Researcher: The target is the bacterial GlcG protein: MDRLTLAQASQIVGVALEAAREHGFKPMAVVVLDEAGHLKAAQREDGASMSRVDIAQGKAWASASMGVSSRALLARAKDNPTFFNALSAMNAGKFIPQTGAVVIRNEAGDVLGAVGASGGTGDEDEMICIAGVTAAGLQHG
The starting binder is a nanobody: EVQLVESGGGLVQAGESLRLSCAASGSSIEKSYFGWYRQPPGKQREGVAAIVNTDLTTYAESVKGRFAISKANAKNTVYLQMNSLRPEDTAVYYCKVYRGGTSYWGQGTQVTVSS

Co-folded model of the target and the binder:
Amino acid sequence: MDRLTLAQASQIVGVALEAAREHGFKPMAVVVLDEAGHLKAAQREDGASMSRVDIAQGKAWASASMGVSSRALLARAKDNPTFFNALSAMNAGKFIPQTGAVVIRNEAGDVLGAVGASGGTGDEDEMICIAGVTAAGLQHG
Amino acid sequence: EVQLVESGGGLVQAGESLRLSCAASGSSIEKSYFGWYRQPPGKQREGVAAIVNTDLTTYAESVKGRFAISKANAKNTVYLQMNSLRPEDTAVYYCKVYRGGTSYWGQGTQVTVSS
Repeated sequence: MDRLTLAQASQIVGVALEAAREHGFKPMAVVVLDEAGHLKAAQREDGASMSRVDIAQGKAWASASMGVSSRALLARAKDNPTFFNALSAMNAGKFIPQTGAVVIRNEAGDVLGAVGASGGTGDEDEMICIAGVTAAGLQHG
Repeated sequence: EVQLVESGGGLVQAGESLRLSCAASGSSIEKSYFGWYRQPPGKQREGVAAIVNTDLTTYAESVKGRFAISKANAKNTVYLQMNSLRPEDTAVYYCKVYRGGTSYWGQGTQVTVSS
């Protein structure tokens, strides 16, 4: 069975942070979770506030659990805030439907996990996640 | 393997416009992260703009409102429209794509903006 390796997760985190530095974004935290929502790799840059890892993880967890980007989840949350607030509460705050995470997929489209970032704008966070996933030779969703 | 070729650089006066092109060959860049970077004289290379699709773009603060990045998937080409150019924009401009487990860079195109 195809599974996300630590080497792939580490490359995703490293390239995401490299992209953030190259573009001058605010300090970031980046978190990669596997398909069961378990942590594979995470890094927080100097200057990223203490909550950034938890936020990045919650975005990634929401994406992995629902099989869509957290941008898509934000759109759904705007349409049905009562339900999505309940989801976040039910998951002890680990479900964060905000832009800045994407699903990691293999060539066949299977979910391998998700990567999330926090520190910049939602668009900046998502952009560096995509940079990492594509640099690892994987697909994003 | 992807090859990237930049074009459209040159010498212009402050306030003028240029459009840079980055043509990709070897494979499609449709869903890939693509970035424009620049290296000013005597300085480190810095990110200028990036695109995945029309809904996901980003810009350095110094170019917001003046530069626009776009992608023509049918031509496998990414563009950087540079308006209201300033002498500070003088640099070698590079394009970059992440694909197949690595990144690919173009060879660069010189942009020089005189007062």
Where do they meet?

Modeller: Mainly at the target's helices around Glu22 and His23 and from Asp123 to Ala135, plus Phe25 in a loop. Numbering is sequential along each chain, not by an antibody scheme. All structures and outcomes here are predictions, and real binding could differ.

Researcher: Take A50V/T57M in the binder's CDR2. Ala50 rests against the target's Met127, which Thr57 only grazes.

Modeller: This mutant is predicted to bind much more weakly. It has no reliable placement on the target. Both side chains grow, so crowding is possible, but neither edit can be singled out.

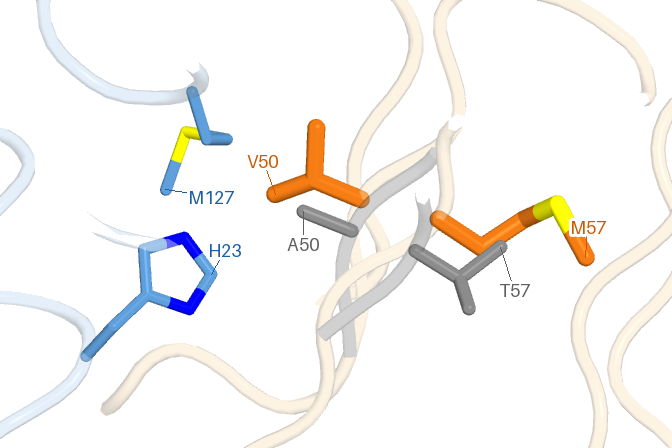
A50V/T57M near the target's His23 and Met127, with old side chains gray, new ones orange and target residues blue. These views use one predicted model apiece and draw its polar contacts as dashes; only those that persist from model to model count as bonds in the text.

Researcher: What about Y33N/Y98L? Tyr33 in CDR1 hydrogen-bonds to the target's His23 and covers Met127 and Ala131; Tyr98 in CDR3 lies against Val15, Ala131 and Ala135.

Modeller: Predicted binding is far weaker, and the binder's position becomes uncertain. Removing both rings together may uncover too much nonpolar surface.

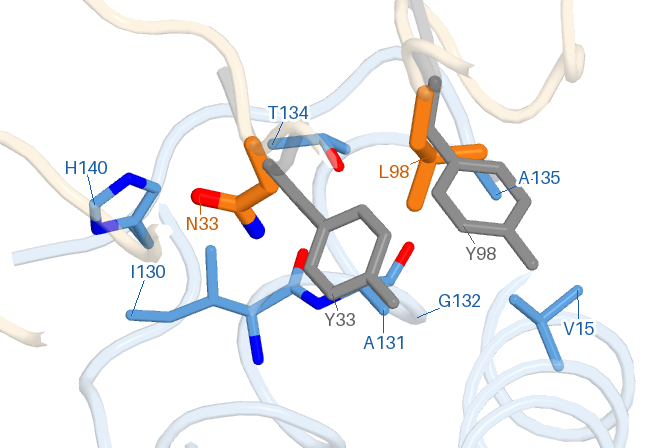
Y33N/Y98L laid onto the earlier pose, with target residues including Val15, Ala131 and Ala135.

Researcher: And T58R? Thr58 in CDR2 sits against the target's Phe25 and Met127.

Modeller: It is predicted to bind much more weakly, with no dependable arrangement. Despite the acidic residues nearby, a long, charged arginine probably fits poorly against these hydrophobic side chains.

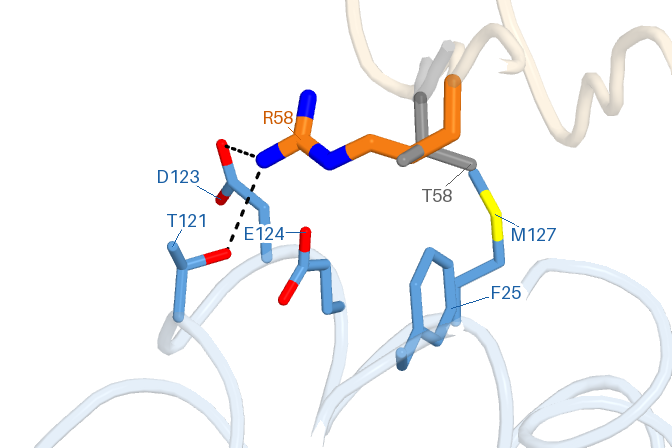
T58R with target residues including Phe25, Asp123 and Met127.

Researcher: T58L/Y98F changes that same threonine, along with the tyrosine over the target's Val15, Ala131 and Ala135.

Modeller: Again, far weaker binding is expected, and no clear complex emerges. Phenylalanine only drops a hydroxyl, so leucine's bulk is the likelier cause, though the pair leaves that open.

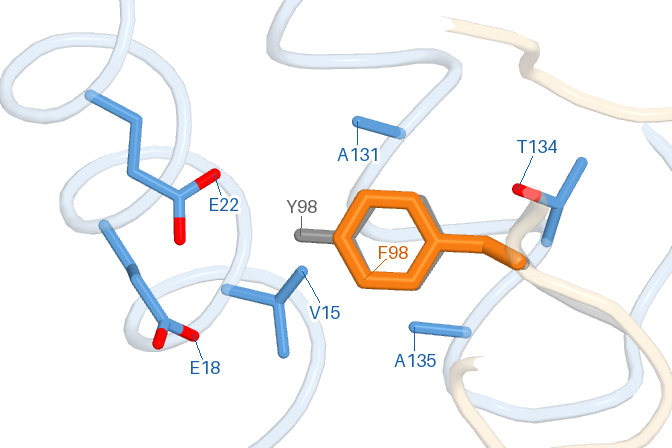
Y98F with target residues including Val15, Ala131 and Ala135.

Researcher: What does Y98S do, taking the ring off that patch?

Modeller: Predicted binding is about the same. Ser98 makes no lasting contact, and the binder's Gly101 loses its hydrogen bond to the target's Gln11, while the binder's Asn53 gains one to His140. The ring seems dispensable here.

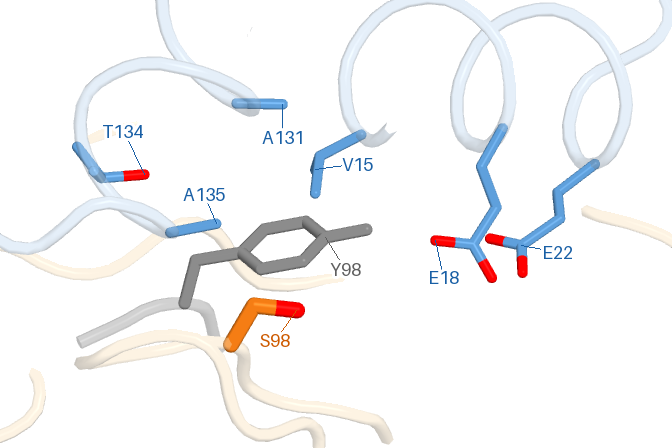
Y98S with target residues including Val15, Ala131 and Ala135.

Researcher: Consider Y33F/D55V. Tyr33 has that hydrogen bond to the target's His23; Asp55 in CDR2 has no consistent partner.

Modeller: The prediction hardly moves. Phe33 lies against His23, Met127 and Ala131, Val55 stays free, and the binder's Ala50 leaves Met127. The ring at 33 may matter more than its hydroxyl.

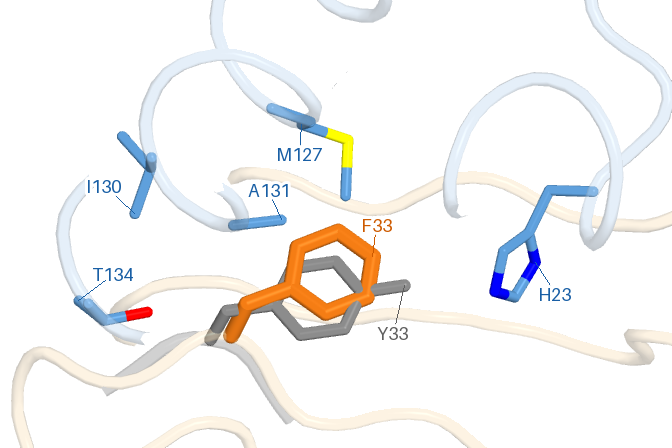
Y33F with target residues including His23, Met127 and Ala131.

Researcher: And G101L/T102V in CDR3? Through their backbones, Gly101 hydrogen-bonds to the target's Gln11 and Thr102 to Ala135.

Modeller: This mutant is predicted to bind more weakly, and its docking is uncertain. The loop may need glycine's flexibility, though the valine could also be responsible.

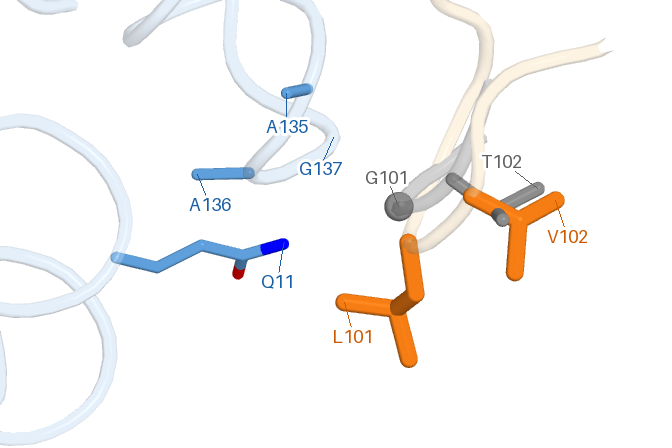
G101L/T102V laid onto the earlier pose, with the target's Gln11, Ala135, Ala136 and Gly137.

Researcher: What about T57V/T58V? Thr57 brushes the target's Met127, and Thr58 contacts both it and Phe25.

Modeller: It is predicted to bind more tightly and becomes the working design. Val58 keeps those contacts and adds Asp123 and Glu124; Val57 just skims Asp123 and Met127. Valine has threonine's shape with a methyl replacing the hydroxyl, which plausibly suits this hydrophobic spot. Neither edit is tested alone.

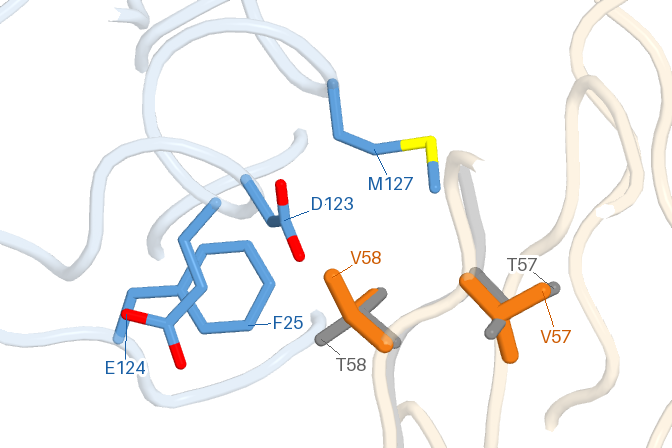
T57V/T58V with the target's Phe25, Asp123, Glu124 and Met127.

Researcher: Now A50V by itself, where alanine touches the target's Met127?

Modeller: Weaker binding is predicted than for the working design. Val50 reaches His23 as well as Met127, but the binder loses the Tyr33 hydrogen bond to His23, the Lys31 backbone bond to His140 and the Val52 contact with Met127. The extra bulk may displace its neighbours.

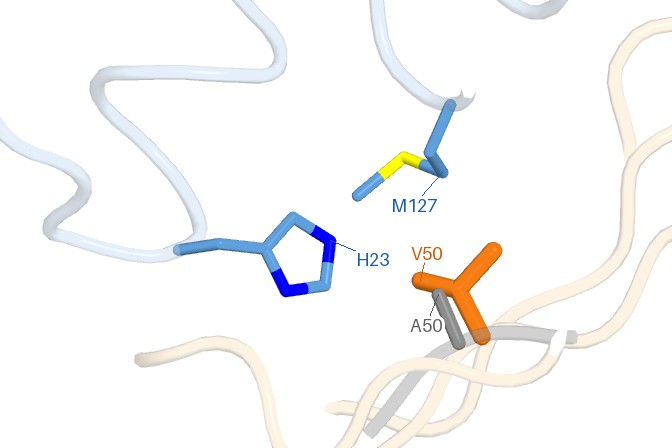
A50V with the target's His23 and Met127.

Researcher: And G100L? Gly100 in CDR3 lightly touches the target's Thr134 and Gly137.

Modeller: Expected binding is essentially unchanged. Leu100 makes the same faint contacts, so it probably buries little surface.

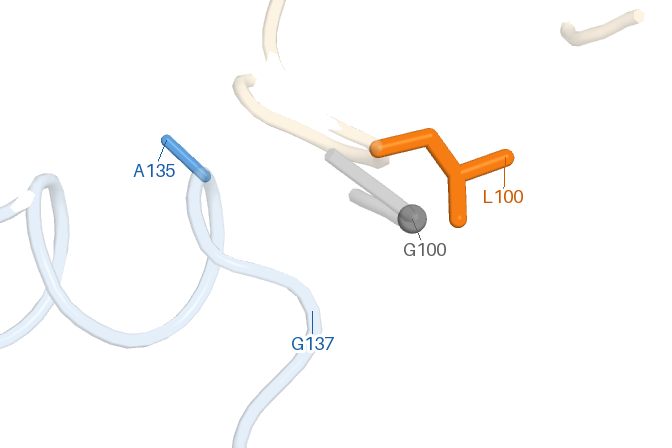
G100L with the target's Ala135 and Gly137.

Researcher: What of D55N? In the working design, Asp55 grazes the target's Arg71 and Asp123.

Modeller: It is predicted to bind about as tightly. Asn55 grazes the same residues, suggesting that charge matters little at this edge.

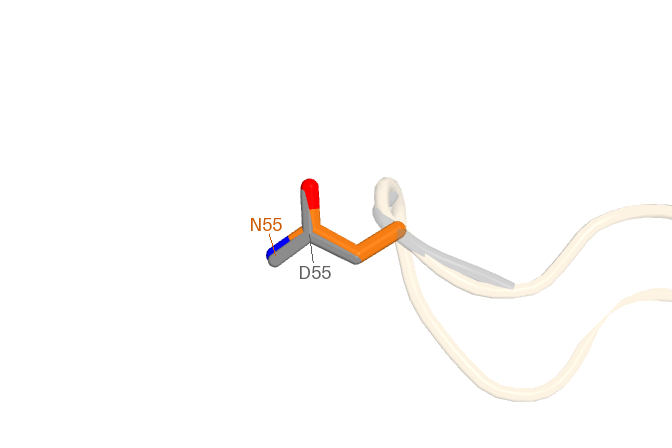
D55N, with no target residue close enough to be drawn.

Researcher: Take R99H/G100T in CDR3. Both original residues skim the target's Thr134, and Gly100 also Gly137.

Modeller: No appreciable change is predicted. The replacements keep those light contacts, apparently too peripheral to count.

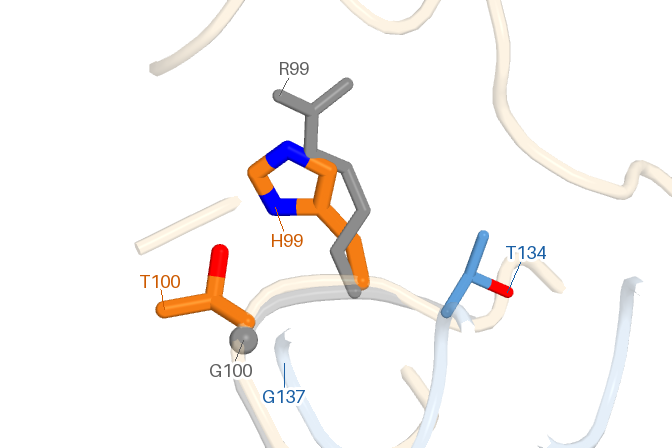
R99H/G100T with the target's Thr134 and Gly137.

Researcher: And L56I? Leu56 in CDR2 nestles against the target's Asp123, Glu126 and Met127.

Modeller: That mutant is predicted to bind more weakly. Ile56 meets Arg71 instead, and the binder's Tyr98 loses its packing against Thr134. Isoleucine branches closer to the backbone and probably cannot fill the same space.

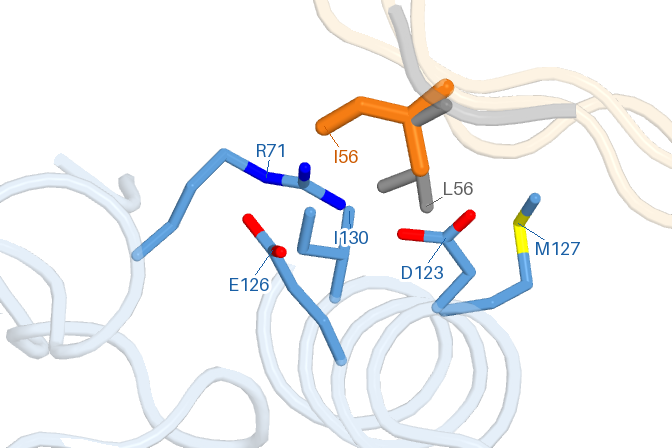
L56I with target residues including Arg71, Asp123, Glu126 and Met127.

Researcher: What about I51R? Ile51 in CDR2 has only a glancing contact with the target's Met127.

Modeller: Predicted binding falls sharply, with no trustworthy placement. So slight a contact doesn't explain that. This isoleucine usually faces a nanobody's core, where a charge could disturb the fold.

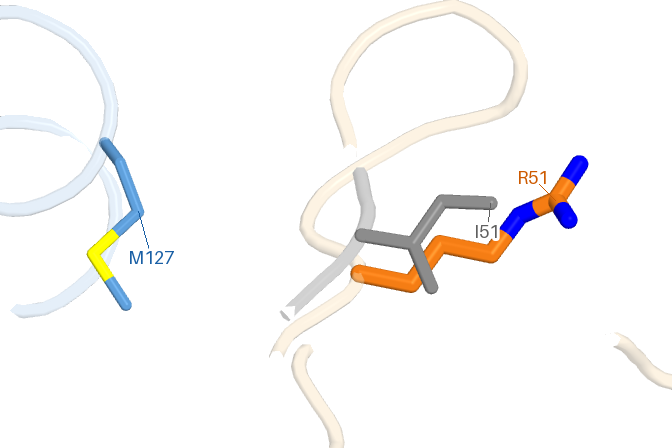
I51R with the target's Met127.

Researcher: Consider T54E/Y98L. Thr54 in CDR2 has no regular contact. Tyr98 lies against the target's Val15, Ala131, Thr134 and Ala135, with a backbone hydrogen bond to Thr134.

Modeller: Tighter binding is predicted, so this becomes the working design. Glu54 stays free, while Leu98 covers Ala131, Thr134 and Ala135. The binder's Lys64 gains a salt bridge to Glu124, and Gly101 a backbone hydrogen bond to Thr134; the Lys31 and Tyr33 hydrogen bonds disappear. The smaller leucine may let the binder settle differently, although Glu54 could contribute.

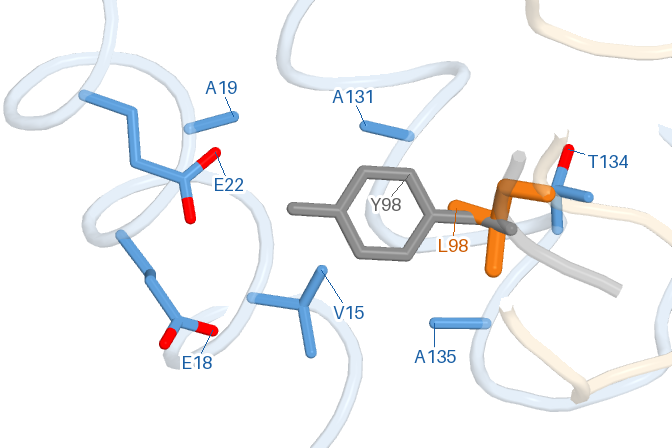
Y98L with target residues including Ala131, Thr134 and Ala135.

Researcher: And A50V on this background, with Ala50 still against the target's Met127?

Modeller: Here it is predicted to bind more tightly, and it joins the working design. Val50 again contacts His23 and Met127, while the binder's Tyr37 loses packing with Glu22, and Val52 with Met127. The hydrogen bonds that valine cost earlier are already gone, which may be why the added packing now pays.

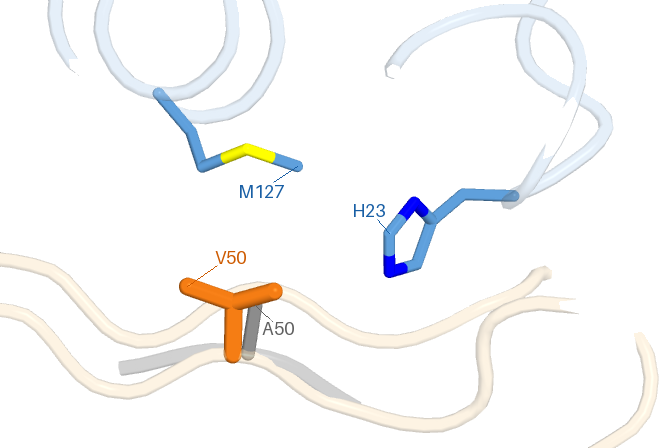
A50V with the target's His23 and Met127.

Researcher: What does D55E/G100L do? Asp55 brushes the target's Arg71, and Gly100 its Thr134 and Gly137.

Modeller: Predicted binding stays about level. Glu55 grazes Arg71 and Asp123, and Leu100 settles against Gly137 and Leu138. These edge contacts seem to add little.

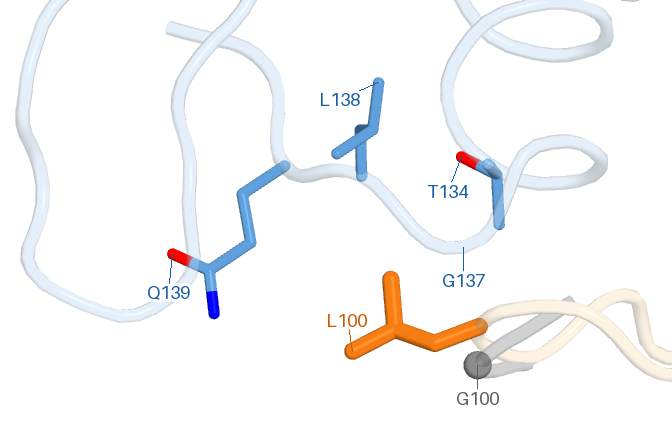
G100L with the target's Thr134, Gly137, Leu138 and Gln139.

Researcher: And V50I/G101A? Val50 contacts the target's His23 and Met127; Gly101 has the backbone bond to Thr134.

Modeller: This mutant is predicted to bind much more weakly. Ile50 keeps its partners and the binder's Val52 regains Met127, but Ala101 loses the backbone bond, merely brushing Ala135, and Leu98 leaves Ala131. A disturbed CDR3 is plausible, though crowding at 50 is too.

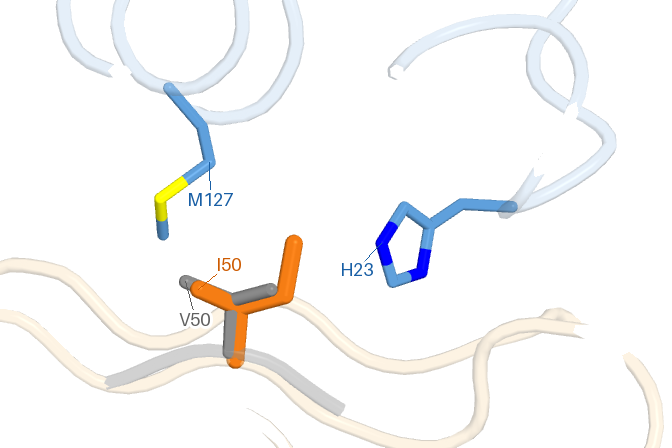
V50I with the target's His23 and Met127.

Researcher: Which design is best overall?

Modeller: The one carrying A50V/T54E/T57V/T58V/Y98L, predicted to bind much more tightly than the start, with a confidently modelled interface: EVQLVESGGGLVQAGESLRLSCAASGSSIEKSYFGWYRQPPGKQREGVAVIVNEDLVVYAESVKGRFAISKANAKNTVYLQMNSLRPEDTAVYYCKVLRGGTSYWGQGTQVTVSS

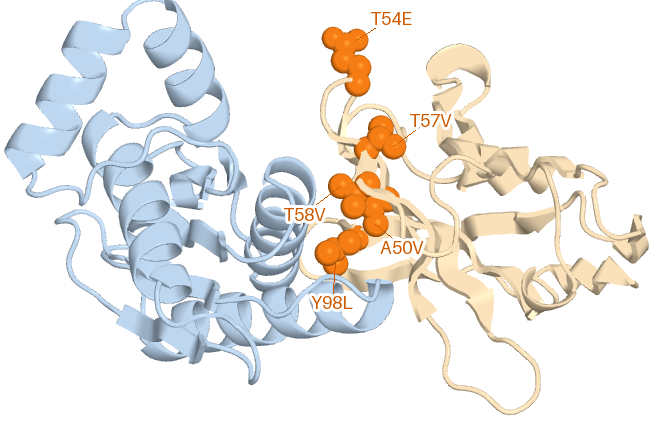
The final complex, with the target pale blue, the binder pale orange and side chains that differ from the start as orange spheres.

Researcher: So what does this target want from a binder?

Modeller: The predictions favor closely fitted hydrophobic side chains around the target's Met127. On the binder, that means an aromatic ring at 33, leucine at 56, valine at 58 and, depending on the other edits, valine at 50. Val52 covers the target's Ile130, and leucine at 98 suits its Ala131, Thr134 and Ala135.

The binder's framework helps too: Tyr37 and Ala60 meet the target's His23, Gly47 bonds to the Glu22 backbone, and Lys64 pairs with Glu124. Gly101 seems worth keeping for its backbone bond to Thr134, while positions 55, 99 and 100 tolerate change without predicted gain.

The predictions disfavor arginine at 51 or 58, isoleucine at 56 and, less certainly because they come with other edits, leucine at 58, asparagine at 33 and anything larger than glycine at 101.